The target was a Roadblock/LAMTOR2 domain-containing protein from Chloroflexota.

Target sequence: MPLPLDKLMHDLATYLRTPLDVVHDVYTLTVPLPGARFQVVSATIRPDHEGHQLIDFVSGVGQVYRGLDPWYLLAMNDKTMFCRVAVVRQMIFVVASQLLDTAQPQEVLIMLREVATTADRLEEQLFARDEN

Starting nanobody sequence: EVQLAESGGGLVEPGGSLRLSCAASGRTSDIIISGWGRQAPGKQRELVATIYRSGNTLYVDSVKGRFTISRDNAKNTVYLQMNSLKPEDTAVYYCNANTEFSSTFIAKSWGQGTQVTVSS

Here is the predicted structure of the unmutated complex.
């Protein structure tokens, strides 16, 4: 059963017990992760080339820096099931896309959690303070 | 893009208070979420507090009731008021912002961090 984006996002936020915010048609929630961790994920909608509505779930990671290995980022794409790591204008993102008309909430939740988990892991691996 | 600069860290006794500031510059009108994270020695960086453009806030349980995040839009500055500080709050505190980047992407920027040390 197709759901409007608004209802889908409210249902996800309720299930995750996290606030949902909407600004300029960007839906944003803070995804809880194991170990009392959290990651911000935003959802936007765009048409595909045939006019079908696509949801993009996006979590920003940070800016590319000197010494970052792009092959490491590409290798991450082999390990994920639904999401991908992308670099656009020197910014690193984790993104997953889903057709709105066929979206099933359970599958969307799995996808959303993967976006959050992958972005959280990349943030730690790329930007955490290095004590060693 | 957005650049973030933290200030207000320091040494404080248990039970004391500090107010952290995060000044944003650049494309600040694109900010949809601002927040604070922290990293204690030997630990992973963790969320502390988030403030959405709408004014909604979220806090991690360990700071709820003690810390308050707020925003001054005229100064493009986000604050973290930290009261009833405990030694466990000792960490480098980082501000962050999520910004509209394109029709699809929401980018994330981090500040350089400011040290907070709570000890007697």

Nothing here was measured; every structure and every effect on binding was predicted by computation.

The first design combined two replacements in the nanobody, Tyr52Ile in CDR2 and Thr104Ile in CDR3, and predicted binding was greatly reduced. Tyr52 had rested against the target's Asp21 and hydrogen-bonded to its Thr30, while Thr104 had touched its Asp56. No reliable complex emerged. Losing two hydroxyl groups beside polar partners may have been costly, but neither replacement could be blamed alone.

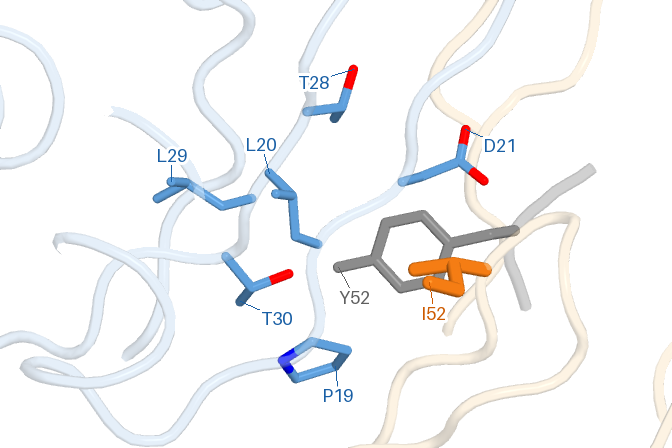
Tyr52Ile near target Asp21, Thr28 and Thr30, with the old side chain in gray, the new one in orange and target residues in blue. In every panel, a dashed line is a polar contact in that particular model; the description keeps to bonds found in a majority of the models.

Ile106Leu, in CDR3, was predicted to be damaging. Ile106 had lain against target Val26 and Ser42, with a main-chain hydrogen bond to target Gly60. The leucine variant could not be placed with confidence. Since leucine has the same size but branches farther from the backbone, shape probably mattered here.

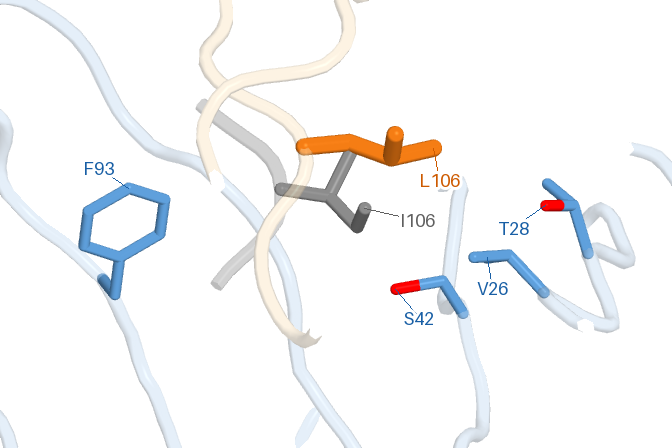
Ile106Leu beside target Val26, Ser42 and Phe93.

Pairing Ile33Thr in CDR1 with Ala107Tyr in CDR3 gave a design inferior by the score. Ile33 had contacted target Thr28 and Val40, and Ala107 had sat against target Met91 and Phe93. The new binding geometry was uncertain. Threonine may have offered too little nonpolar surface, or tyrosine may have been too large for alanine's place.

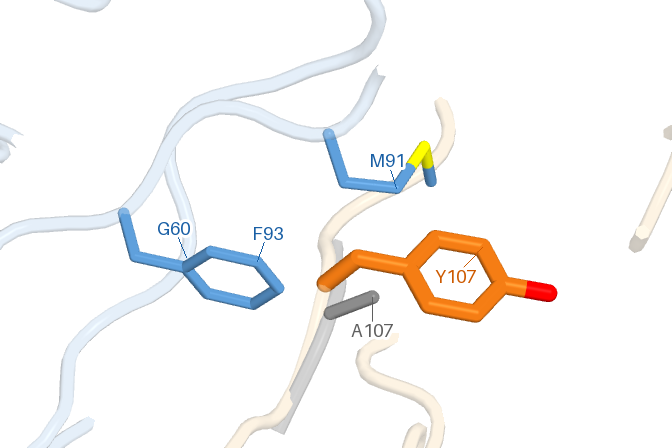
Ala107Tyr with target Gly60, Met91 and Phe93.

With Asn98His in CDR3, predicted binding was greatly improved. Asparagine had only grazed the target's Val40, whereas histidine settled against it. The larger, flat ring plausibly covered this nonpolar strand residue better than a small amide could. This design became the parent sequence.

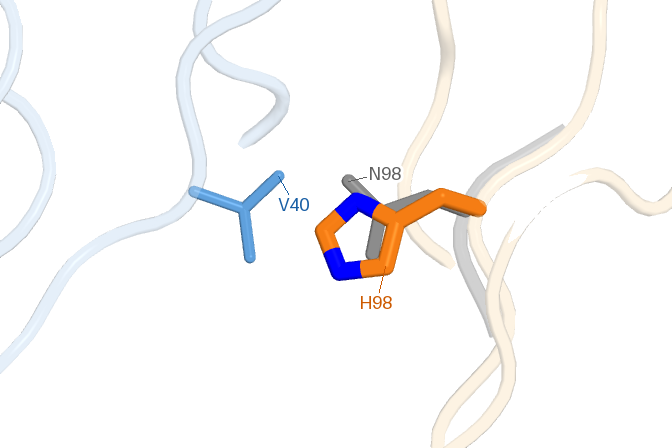
Asn98His next to target Val40.

Adding Ile32Tyr in CDR1 together with Ile106Leu was predicted to be highly damaging. In the parent sequence, Ile32 had met target Val23, and Ile106 had met target Val26 and Ser42. Both replacements therefore altered close-fitting, largely nonpolar contacts, but the modelled complex was too uncertain to show what took their place.

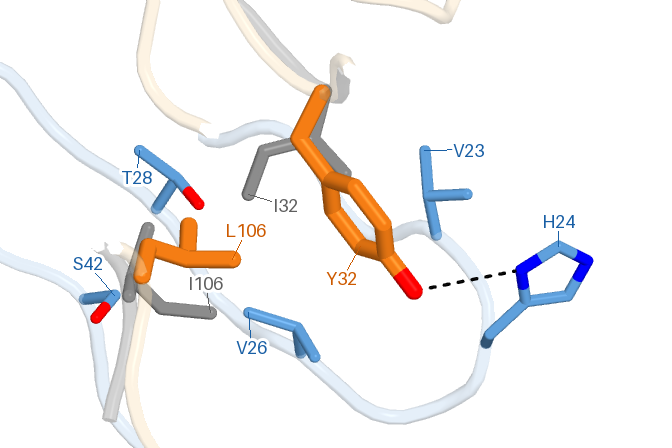
Ile106Leu and Ile32Tyr among target Val23, Val26 and Ser42.

Ile32Tyr alone was also far inferior by the score. The tyrosine lay against target Val26 instead of Val23. Elsewhere, the binder's Arg45 gained a salt bridge to target Glu123 but lost its hydrogen bond to the backbone of target Phe127, and the binder's Glu100 lost its bond to target His24. Such scattered changes suggested that the bulky ring had shifted how the nanobody sat.

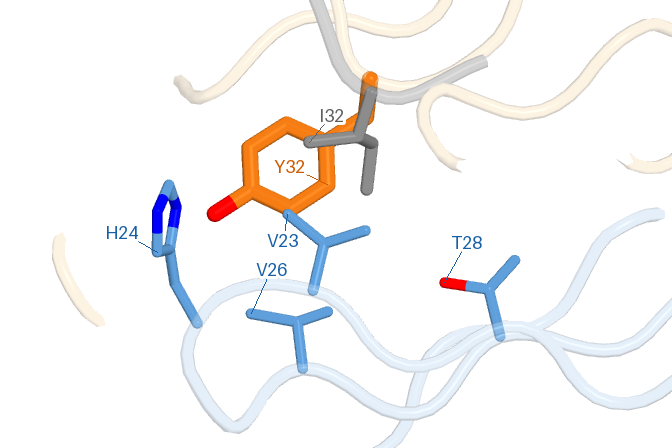
Ile32Tyr near target Val23, His24 and Val26.

The next design carried Ser54Asp in CDR2 and Lys108Arg in CDR3, and predicted binding was sharply reduced. Ser54 had hydrogen-bonded to target Asp21. Lys108 had formed a salt bridge with the target's Glu123, bonded to its Gln39 and touched its Gly60. No dependable arrangement was found. Repulsion between two aspartates was one possible cause, and a poor fit of arginine's broader charged group was another.

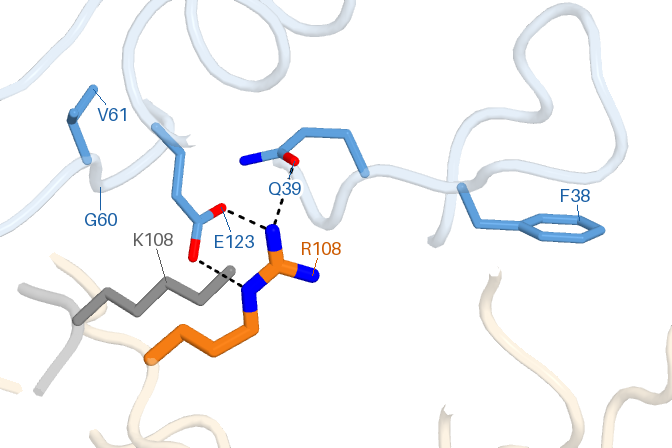
Lys108Arg with target Gln39, Gly60 and Glu123.

Thr104Leu, in CDR3, was predicted to be severely damaging. Threonine had touched target Asp56, and the variant's position on the target was left unresolved. A larger, purely nonpolar side chain may have been ill suited to this charged neighborhood, a reading consistent with the earlier design containing Thr104Ile.

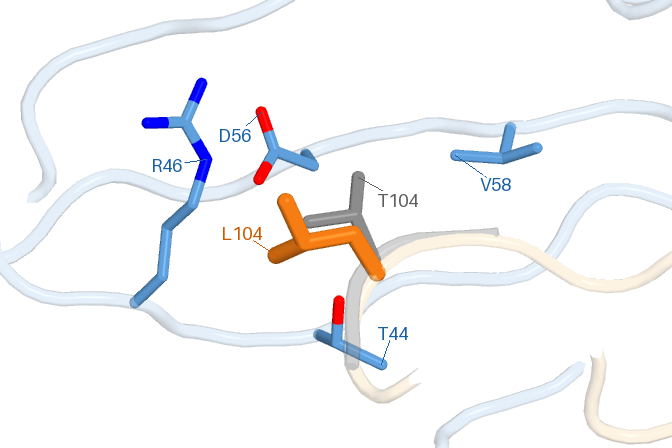
Thr104Leu near target Thr44, Arg46 and Asp56.

Ile106Leu was then made alone in the parent sequence carrying His98, where it greatly reduced predicted binding. Isoleucine's contacts with target Val26 and Ser42 again gave way to an unreliable model. The result on two backgrounds strengthened the inference that this site preferred isoleucine's particular branching.

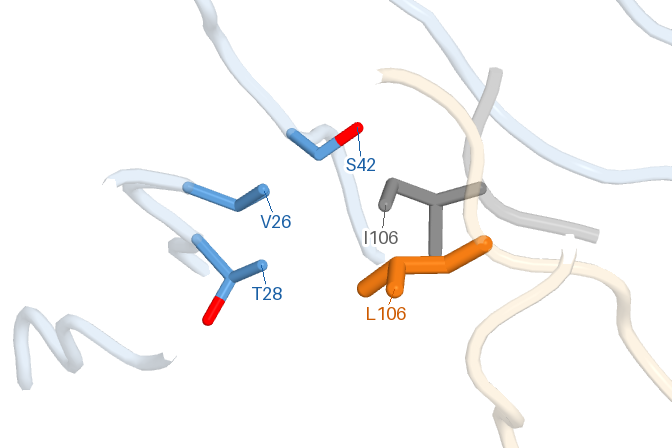
Ile106Leu beside target Val26, Thr28 and Ser42.

Arg53Ala, in CDR2, was predicted to be advantageous. Arginine had leaned on target Val23, while alanine only brushed that residue and target Asp21, so added contact did not explain the gain. Removing a long, flexible, charged side chain from beside a valine may have let the loop settle more easily. The replacement was carried forward.

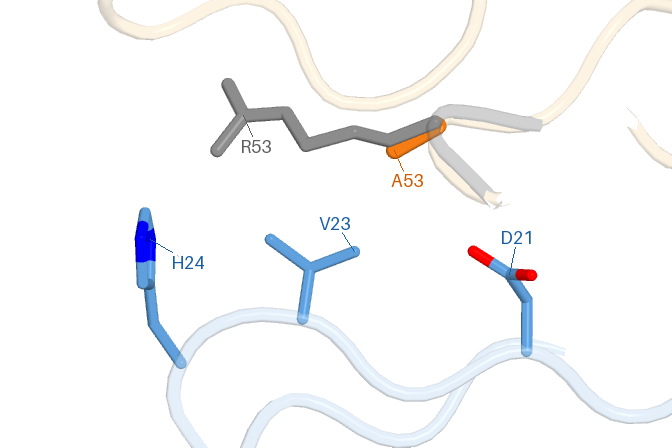
Arg53Ala with target Asp21, Val23 and His24.

A design joining Asn56Ser in CDR2 to Phe105Leu in CDR3 was superior by the score. Asn56 had scarcely reached target Asp21, whereas serine fitted against target Pro19. Leu105 kept phenylalanine's hydrophobic contacts with target Val58, Val88 and Phe93, but not Val95. The binder's Lys108 also gained contact with target Val61, while the binder's Gln39 lost its bond to the backbone of target Arg129 and the binder's Thr104 parted from target Asp56. Either replacement could have supplied the benefit, and both entered the parent sequence.

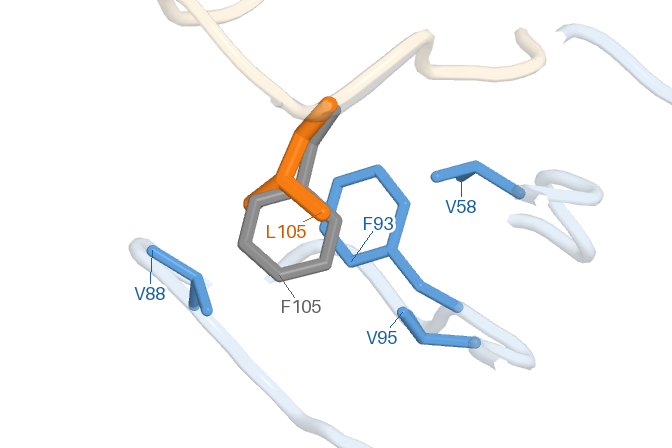
Phe105Leu among target Val58, Val88, Phe93 and Val95.

On this new background, Ile32Tyr reduced predicted binding. The tyrosine now kept the contact with target Val23 while also reaching Val26, and the binder's Gln39 regained its bond to target Arg129. However, the binder's Tyr52 left target Thr28, and the binder's Glu100 lost both its hydrogen bond and its packing with target His24. That bond had also broken when Ile32Tyr was made alone before, suggesting a recurring cost of accommodating the ring.

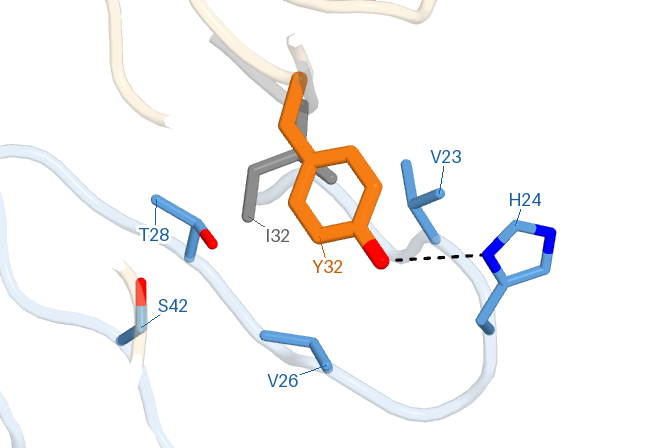
Ile32Tyr beside target Val23, His24, Val26 and Thr28.

Ser56Gln, in CDR2, left predicted binding essentially unchanged. Glutamine preserved the contact with target Pro19 and added a hydrogen bond to the backbone of target Leu20. The new bond may have only repaid the cost of ordering a longer side chain and displacing water. The parent sequence kept Ser56.

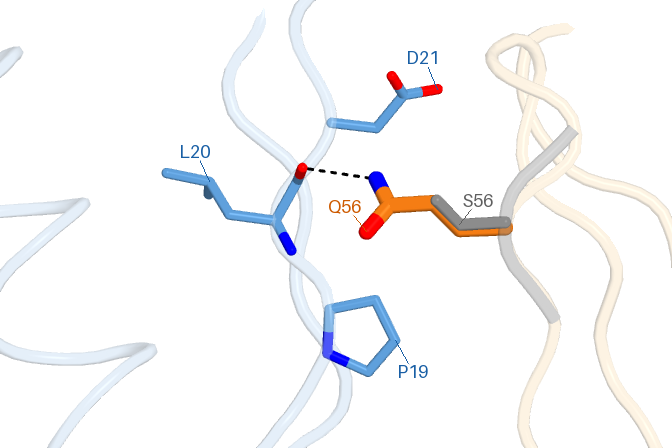
Ser56Gln with target Pro19, Leu20 and Asp21.

The design with Ala53Leu in CDR2 was inferior by the score. Like alanine in the parent sequence, leucine hydrogen-bonded through its backbone to target Asp21, and it also reached target Val23. Arginine had touched that valine too, and both fared worse than alanine, implying that small size mattered more here than the extra contact.

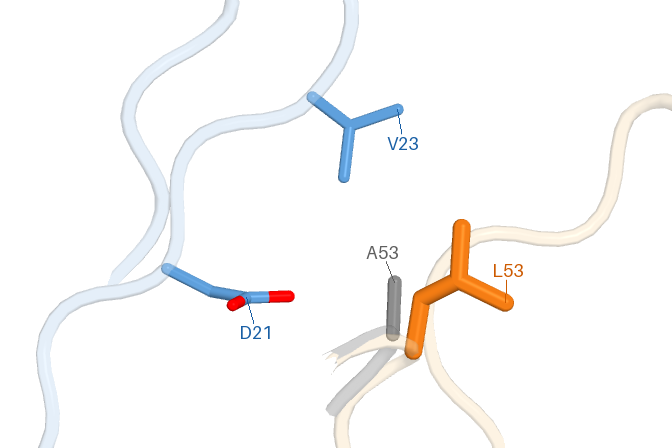
Ala53Leu next to target Asp21 and Val23.

Ser54Asn, in the same loop, was predicted to be tolerated, with no clear gain or loss. Asparagine retained serine's backbone and side-chain hydrogen bonds to target Asp21, pressed against that residue and bonded to the backbone of target Leu20. The binder's Tyr52 gained contacts with target Pro19 and Leu29, and its Leu58 with target Phe38. These additions brought no evident benefit, and Ser54 stayed.

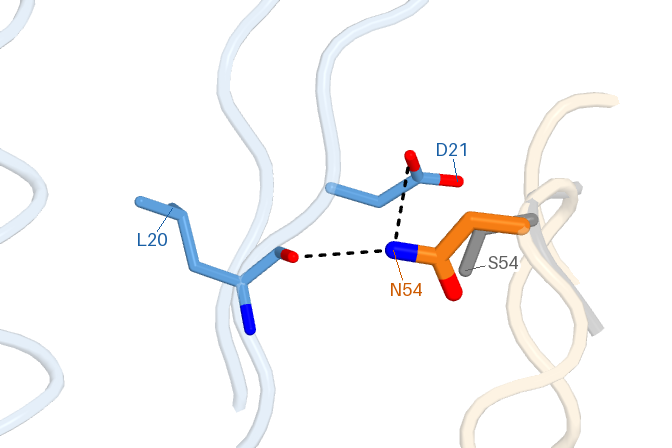
Ser54Asn beside target Leu20 and Asp21.

Predicted binding was reduced when Ser54Lys in CDR2 accompanied Leu105Tyr in CDR3. Lysine still touched target Asp21 but, despite its opposite charge, formed no salt bridge and lost serine's hydrogen bonds. Tyrosine kept leucine's partners and added target Val95. In the binder, Thr104 returned to target Asp56, while Tyr52 lost target Thr28 and Lys108 lost target Val61. The missing bonds to Asp21 were a plausible cause, although the two replacements were not separated.

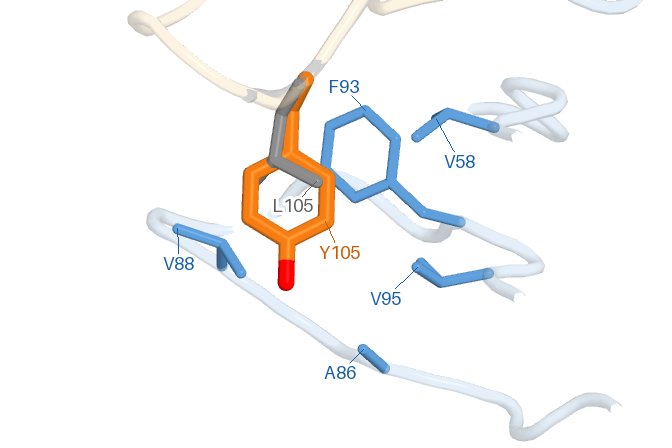
Leu105Tyr among target Val58, Val88, Phe93 and Val95.

The best design overall carried Arg53Ala, Asn56Ser, Asn98His and Phe105Leu. It was far superior to the starting nanobody by the score, and its interface was predicted with confidence.

Final sequence: EVQLAESGGGLVEPGGSLRLSCAASGRTSDIIISGWGRQAPGKQRELVATIYASGSTLYVDSVKGRFTISRDNAKNTVYLQMNSLKPEDTAVYYCNAHTEFSSTLIAKSWGQGTQVTVSS

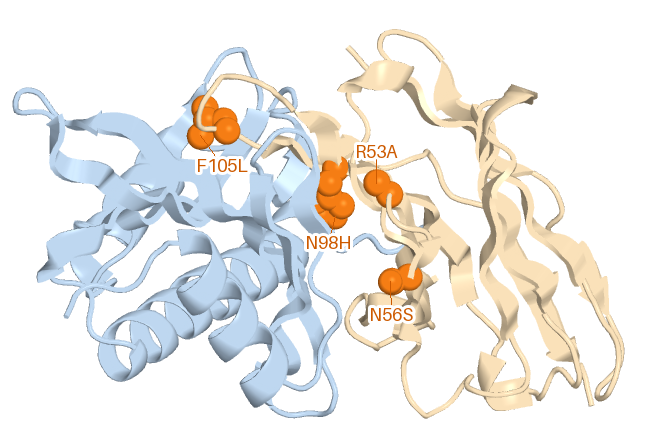
The whole final complex, with the target in pale blue, the binder in pale orange and the side chains that differ from the start as orange spheres.

The predictions favored a binder whose CDR3 laid largely nonpolar side chains across the target's strands. Phe101, Leu105 and Ala107 covered the patch formed by target Val58, Val88, Met91 and Phe93, and Ile106 fitted against target Val26 and Ser42. Histidine at 98, against target Val40, gave the clearest single gain. Polar anchors accompanied this core: Lys108 paired with target Glu123, Glu100 with target His24, and framework Gln44 and Arg45 with target Arg37.

Around the target's Pro19 to Val23 stretch, the models preferred isoleucine at binder position 32, a small residue at 53 and a neutral hydrogen-bonding residue, serine or asparagine, at 54. Serine and glutamine served about equally at 56, and Tyr52 remained bonded to target Thr30.

The predictions argued against tyrosine at 32 and leucine at 53, 104 or 106. Charged residues at 54, along with Ile33Thr, Tyr52Ile, Thr104Ile, Leu105Tyr, Ala107Tyr and Lys108Arg, were suspect only as members of unfavorable pairs. Side-chain size and shape appeared to matter more for predicted binding than simply adding contacts.